Researcher: The target is a BlaI/MecI/CopY family transcriptional regulator from Haliscomenobacter sp.: MKNLPSPHNEGSTPTKSELEILHVLWQFGPSTVRTVNERLNEQREVNYSSTLKLMQLMEIKGLLQRDTNDRSHVYRPAENPEKVQTQVVNGLRDLAFGGSTSRLVMRALGDGSATPDELEEIKRLIEKMQKKG

The starting design is a 73-residue minibinder: SRREDGRRLRRILRRIYNRVWRSDNPDPNILWLLPVLMAQIRREIAGSEEELEALMALDAADAAEEAAEEAAQ

Structure prediction before any mutation:
Amino acid sequence: MKNLPSPHNEGSTPTKSELEILHVLWQFGPSTVRTVNERLNEQREVNYSSTLKLMQLMEIKGLLQRDTNDRSHVYRPAENPEKVQTQVVNGLRDLAFGGSTSRLVMRALGDGSATPDELEEIKRLIEKMQKKG
Amino acid sequence: SRREDGRRLRRILRRIYNRVWRSDNPDPNILWLLPVLMAQIRREIAGSEEELEALMALDAADAAEEAAEEAAQ
Repeated sequence: MKNLPSPHNEGSTPTKSELEILHVLWQFGPSTVRTVNERLNEQREVNYSSTLKLMQLMEIKGLLQRDTNDRSHVYRPAENPEKVQTQVVNGLRDLAFGGSTSRLVMRALGDGSATPDELEEIKRLIEKMQKKG
Repeated sequence: SRREDGRRLRRILRRIYNRVWRSDNPDPNILWLLPVLMAQIRREIAGSEEELEALMALDAADAAEEAAEEAAQ
């Protein structure tokens, strides 16, 4: 492995701080920087200027977009956030799993993120759904 | 049914996501992977963009209900 990638070498995996902002937007919907900052402060201290700068950078990176008809710079996850996220998953699949969604999930979650019962049910459901579709 | 199985799968993944989110040192790869996987599952089920939007709304409603139940503890 010559160039061991960091989480950002593929240009798509968000940092922990970026994931916190995406989490707020996934949970509460499109929001201003002030609203996002208020939500983040419910969990930990985050100053407003840091949130503003990060969300602006996230827009440049393609993780967020602003509503062009908007009244006060409301942000949302990029118009096709699943396209961006899918590119990251496809990259991981190509590197680690050889193309099976079930195999990707089982290897990623098998390190303790999911319980054995959860892993069994996940595997069963994915296989059932893939067989039919 | 396939729709019921997919919804059950997305609920399990969301439960894992919330557990990881609340842990002391959440793994950012897991936090990124699980929403993407739930989105992929919705796309495999939906036969149109309209159905995809409906599944996204269903998941948001399920998530809100689950969060409300947890807060009542």

Where does it sit?

Modeller: Binder helix 1 lies along target Glu118, Ile122 and Leu125 and reaches His23. Helix 2 meets a largely nonpolar surface including target Leu19, Trp26, Val88 and Leu109. All structures and binding outcomes here are predicted by a model, not measured.

Researcher: The first trial makes I12Y in helix 1 and P28V in helix 2. Which way does binding move?

Modeller: Sharply downward, in the prediction. Ile12 fits against target Glu118, Glu121 and Ile122, while Pro28 grazes target Leu19. Tyrosine may be too bulky there, but the variant has no reliable pose to confirm that. The start remains the working design.

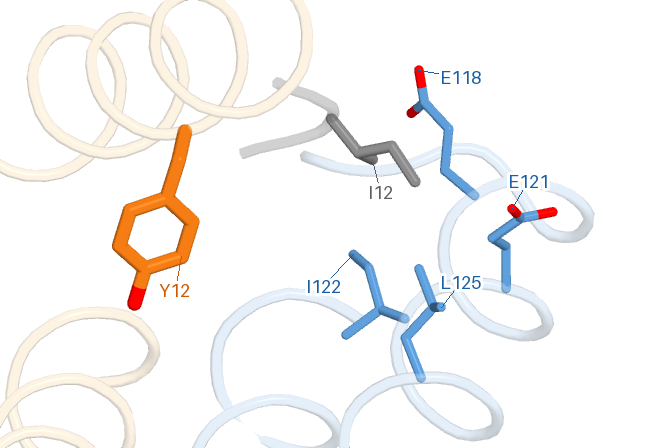
I12Y overlaid on the earlier pose near Glu118, Glu121 and Ile122, with the old side chain gray, the new orange and target residues blue. Only one of the repeated predictions is pictured each time, with dashes for its possible hydrogen bonds; some don't hold up in repeat predictions, and the text doesn't count them.

Researcher: True or false: L33F, in helix 2, costs some binding.

Modeller: False; it gains predicted binding. Leu33 only brushes target Ala108, whereas Phe33 rests against Leu92, Val105 and Ala108. The larger ring probably fills a hydrophobic space that leucine leaves open. This becomes the working design.

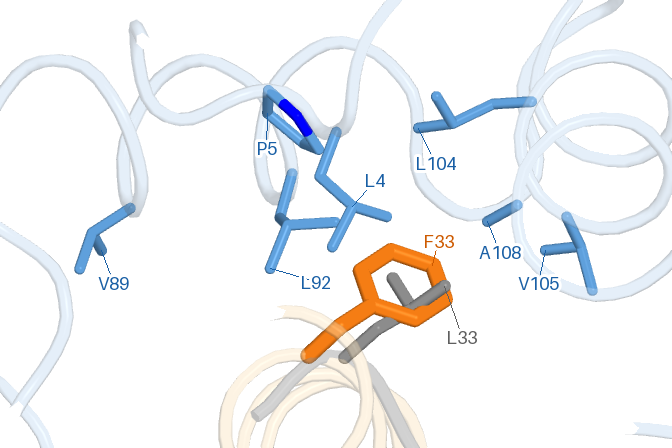
L33F beside target Leu92, Val105 and Ala108.

Researcher: What is expected of W32L with Q40Y, both in helix 2?

Modeller: Diminished binding. Trp32 covers target Pro14, Leu22 and Val88; leucine merely grazes Leu19. Tyr40 gains a hydrogen bond to target Arg93, but the pose shifts and binder Tyr17 loses its bond to target His23. Losing the broad ring may outweigh the gain. Neither mutation stays.

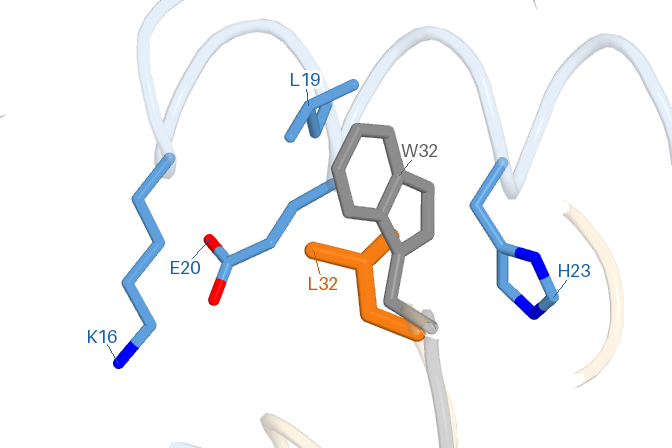
W32L near target Leu19 and His23, with the old binder overlaid on the new pose.

Researcher: Which direction for N29E, V36T, Q40K and I45V, all along helix 2?

Modeller: Upward; predicted binding improves. Position 29 trades a hydrogen bond to target Thr13 for packing on Thr86 and Val88. Thr36 keeps valine's contact with target Leu92, and Val45 draws back from target Met129. Where glutamine hardly reaches Leu92, Lys40 lies against it and hydrogen-bonds to the target backbone at Leu92 and Leu95. That may help, though no mutation is isolated. All four enter the working design.

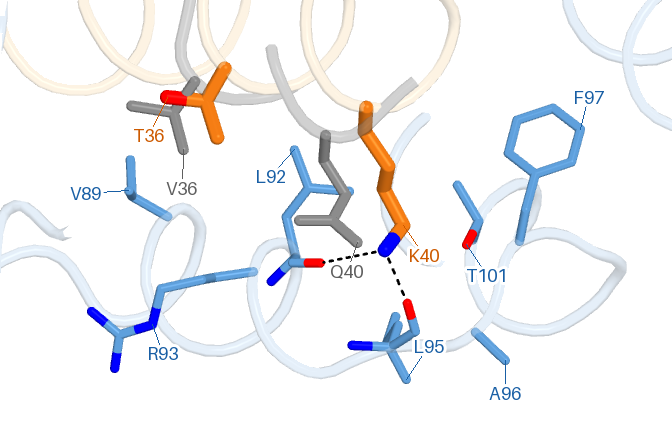
Q40K and V36T near target Leu92 and Leu95.

Researcher: Do R8F, I16R, L31I and A63T, spread over three helices, cost binding?

Modeller: Yes, the predicted loss is large, and no dependable pose emerges. In the working design, Arg8 lies on target Leu125, Ile16 on Ser113, Ala114 and Glu118, and Leu31 on Leu19; Ala63 skims Gln27. A charge may fit poorly into Ile16's place, but the cause is unresolved. The set is dropped.

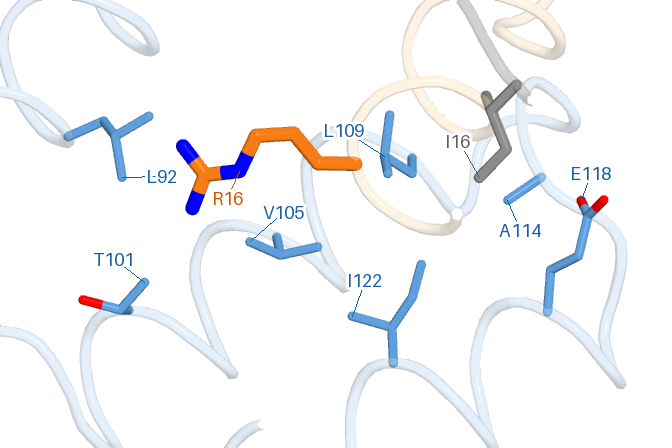
I16R overlaid on the earlier pose near target Leu109, Ala114 and Glu118.

Researcher: What is the expected effect of E29T, F33L, T36I and K40E in helix 2?

Modeller: Greatly diminished binding. Phe33 by now touches target Val88, Leu92, Leu104, Val105, Ala108 and Leu109, while leucine only skims Val88 and Ala108. Positions 29, 36 and 40 lose steady contact altogether, including Lys40's backbone bonds. The helix seems to lose several supports at once, so none of this is kept.

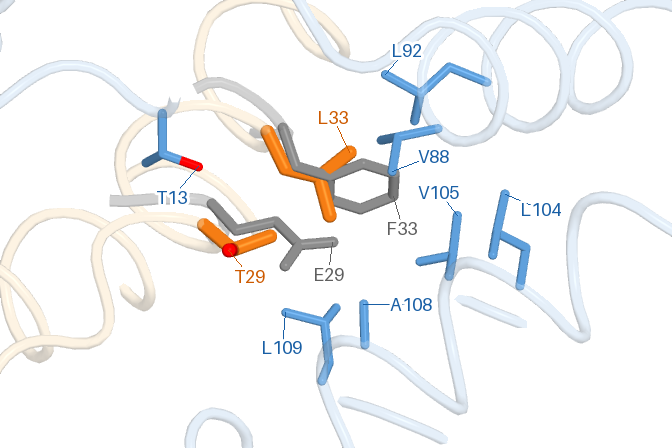
F33L and E29T near target Thr13, Val88 and Ala108.

Researcher: Up or down for L34V and E44A, also in helix 2?

Modeller: Down; predicted binding deteriorates. The shorter Val34 scarcely reaches target Leu109, and binder Ile30 loses that contact too. Ala44 still meets target Phe97, as glutamate does, so thinner packing around Leu109 is the likelier explanation. The working design stands.

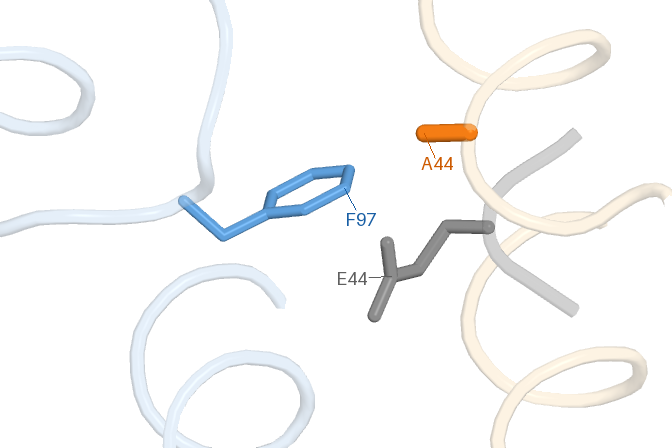
E44A beside target Phe97.

Researcher: True or false: I16K with K40Y costs binding.

Modeller: True, and heavily, in the model. The pose shifts: Lys16 leaves isoleucine's site for target Leu109 and a salt bridge with Asp111, while Tyr40 gives up the backbone bonds and lands on target Met129. The new salt bridge apparently cannot make up for the displacement. Both are discarded.

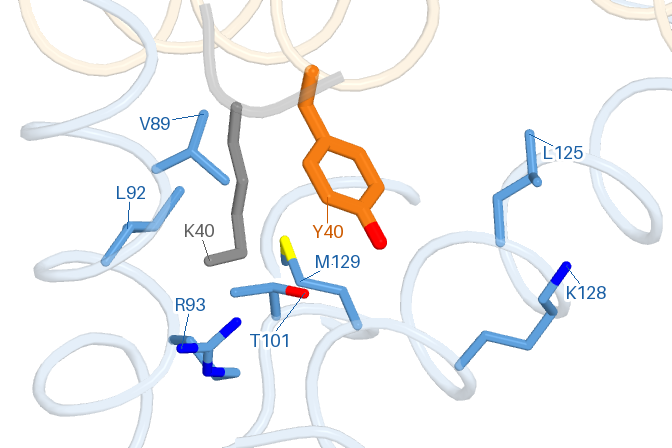
K40Y with target Leu92, Leu125 and Met129.

Researcher: What should G6A in helix 1, with E29I, F33L and P35Y in helix 2, do?

Modeller: They are expected to diminish binding. Ala6 gains packing on target Met129, Ile29 meets Thr13 and Thr86, and Tyr35 stays on Trp26. Leu33, however, retains only target Val88, which plausibly contributes, given what L33F does alone. Nothing carries forward.

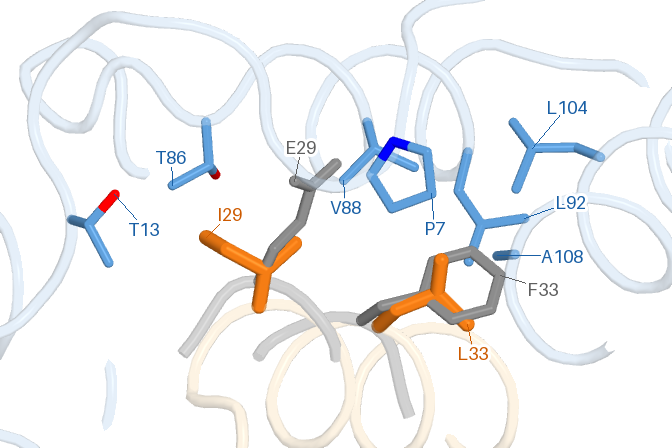
F33L and E29I near target Thr13, Thr86 and Val88.

Researcher: Which way does binding go with W32Y and K40E?

Modeller: Downward, as modelled. Tyr32 keeps much of tryptophan's site, including target Pro14, Leu22 and Trp26, but lets go of Pro81 and Val89. Glu40 swaps the backbone bonds for a salt bridge with target Arg93; its carboxylate cannot donate hydrogen bonds as lysine does. Either change could matter, and the pair is set aside.

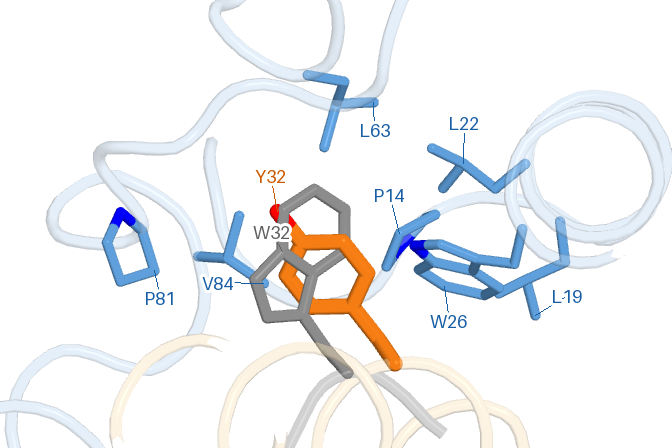
W32Y among target Pro14, Leu22, Trp26 and Val84.

Researcher: True or false: P35Y alone, in helix 2, costs binding.

Modeller: True; predicted binding falls. Like proline, tyrosine touches target Trp26, and it adds Pro81. Yet binder Tyr17 loses its hydrogen bond to target His23, and binder Ile30 and Trp32 part from target Leu109 and Leu22. The ring may unsettle its neighbours. Pro35 stays.

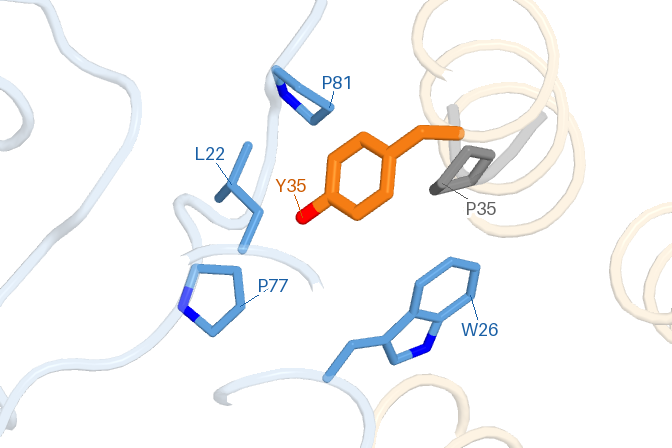
P35Y beside target Trp26 and Pro81.

Researcher: And the expected effect of P35W?

Modeller: Diminished binding. Tryptophan spreads over target Leu22, Trp26, Pro77 and Pro81, but binder Trp32 loses target Trp26, and binder Arg19 its backbone bond to target Ser113. Extra contact at one position seems to come at the expense of others, so the working design is unchanged.

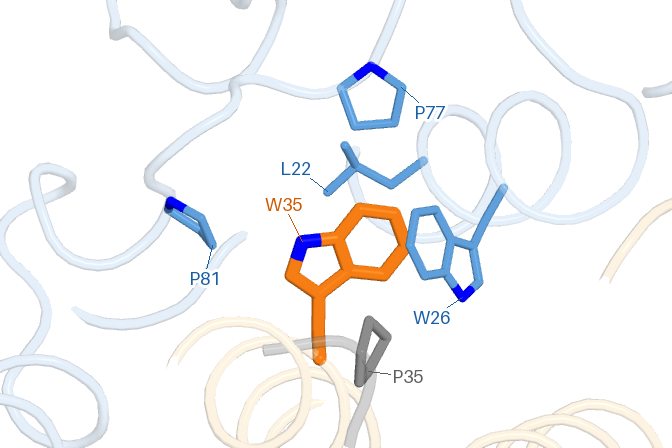
P35W among target Leu22, Trp26, Pro77 and Pro81.

Researcher: Which direction for R2N and L9F in helix 1, with F33Y and K40Y?

Modeller: Steeply downward, by prediction. Asn2 touches target Lys132 but lacks arginine's backbone bond to Met129, and Phe9 adds target Ile126. Tyr40 packs on target Val89 and Leu92 without lysine's hydrogen bonds. Tyr33 keeps only target Val88, perhaps because its hydroxyl suits the nonpolar pocket poorly. All four are left behind.

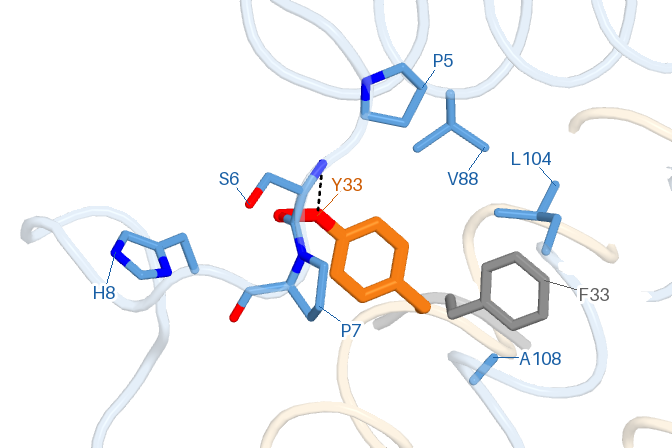
F33Y near target Val88, Leu104 and Ala108.

Researcher: Do L9W and R15D in helix 1, with P35L and I41F in helix 2, cost binding?

Modeller: Yes, a great deal of predicted binding, and the variant cannot be placed with confidence. Beforehand, Leu9 sits on target Ile122 and Leu125, Arg15 just reaches Glu118, Pro35 meets Trp26 and Ile41 meets Phe97. Crowding, or repulsion between Asp15 and target Glu118, is conceivable but unproven. None is adopted.

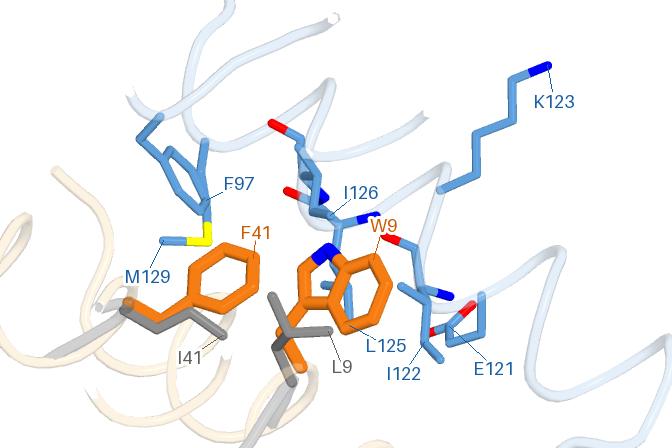
L9W and I41F overlaid on the earlier pose near target Phe97, Ile122 and Leu125.

Researcher: What is expected of P28I with W32Y?

Modeller: Enhanced binding. Ile28 lies on target Leu19, as proline does. Tyr32 holds target Pro14, Leu22, Trp26, Pro81 and Val84, losing Leu63 and Val89. These contacts do not explain the gain, but they suggest tyrosine is acceptable here and that K40E may be the trouble in the earlier pairing. Both join the working design.

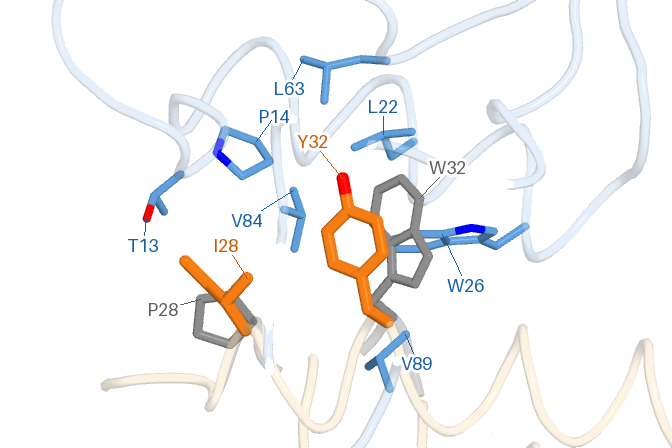
W32Y and P28I with target Pro14, Leu22 and Trp26.

Researcher: Up or down for E29T, Y32W and K40Q, plus M56E in helix 3?

Modeller: Far down, in the prediction. Thr29 and Glu56 lose their positions' contacts with target Thr86 and Pro30. Gln40 touches target Leu92 without the backbone bonds. Trp32 covers much the same patch as tyrosine, so the other losses look more important. The working design stands.

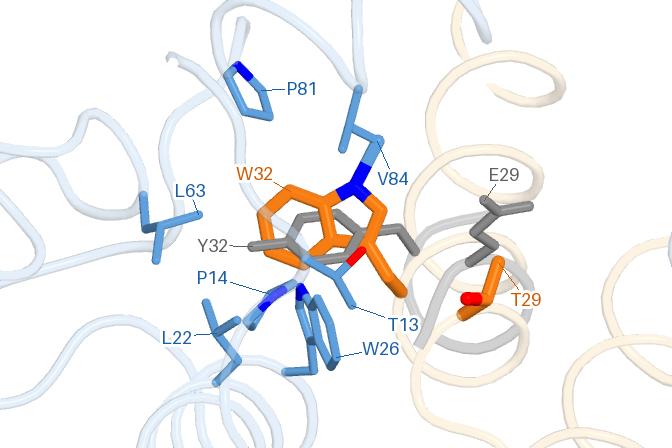
Y32W and E29T near target Thr13, Pro14 and Trp26.

Researcher: True or false: Y17L in helix 1 with F33D costs binding.

Modeller: True; the modelled loss is large. Tyr17 hydrogen-bonds to target His23 and rests on Trp26 and Gln27, while Phe33 fills the hydrophobic pocket. Neither replacement keeps steady contact, and the binder sits differently. Leucine cannot make that hydrogen bond, and burying aspartate is probably costly. Both are rejected.

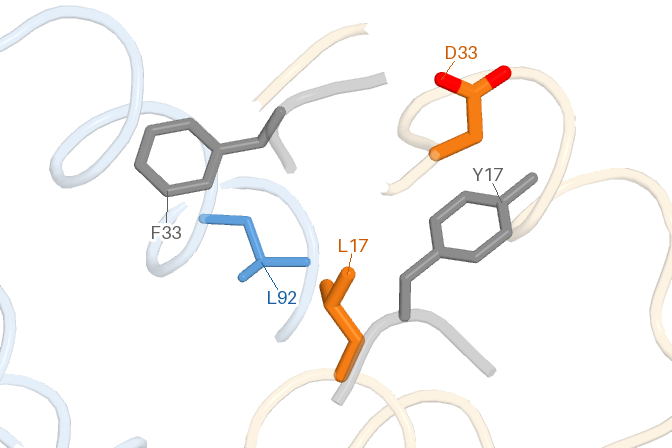
F33D and Y17L with target Leu92, the old binder overlaid on the new pose.

Researcher: What is expected of P35Y now that Ile28 and Tyr32 are present?

Modeller: Diminished binding. Tyr35 still meets target Trp26, and binder Ile41 regains target Phe97, but binder Tyr32 loses target Pro14. A large ring here again appears to disturb position 32. Proline is retained.

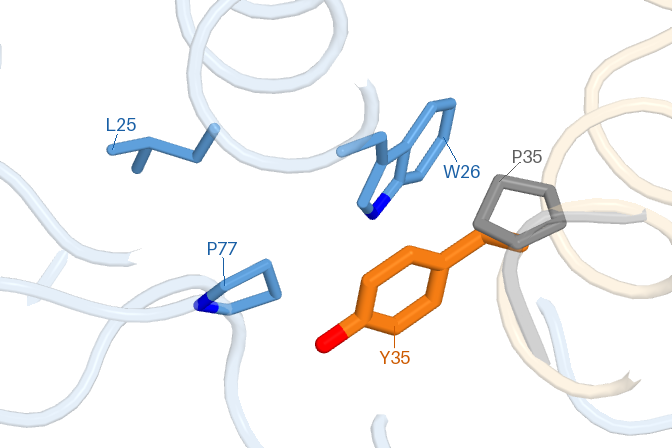
P35Y near target Leu25, Trp26 and Pro77.

Researcher: Which design is best overall?

Modeller: The one carrying P28I, N29E, W32Y, L33F, V36T, Q40K and I45V. It has a confidently modelled interface and far better predicted binding than the start: SRREDGRRLRRILRRIYNRVWRSDNPDIEILYFLPTLMAKIRREVAGSEEELEALMALDAADAAEEAAEEAAQ

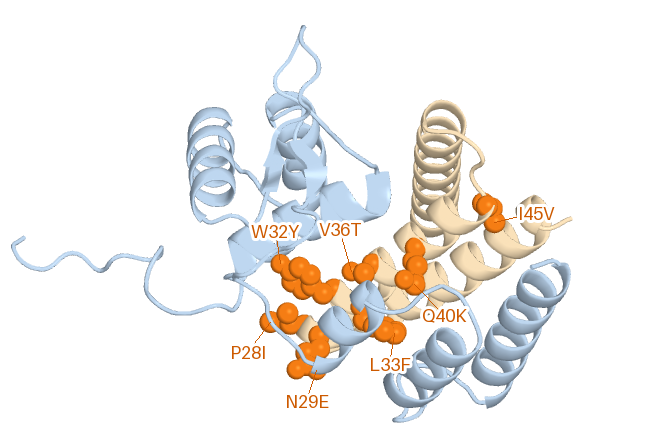
The final complex, with the target pale blue, the binder pale orange and side chains that differ from the start as orange spheres.

Researcher: So what does this target want from a binder?

Modeller: The predictions favor phenylalanine at binder position 33, in the pocket around target Leu92, Val105 and Ala108; this is the only gain traced to a single mutation. They also favor an aromatic at 32 over target Pro14 and Leu22, lysine at 40 to reach the target backbone, and proline at 35 against target Trp26.

Evidence from combined mutations supports keeping Leu34 on target Leu109, Tyr17 on target His23, and aliphatic Leu9, Ile12 and Ile16 along the target surface from Ser113 to Leu125. The predictions argue against smaller or polar side chains at 33, a charge at 16, and large rings at 35, even when they add contacts of their own.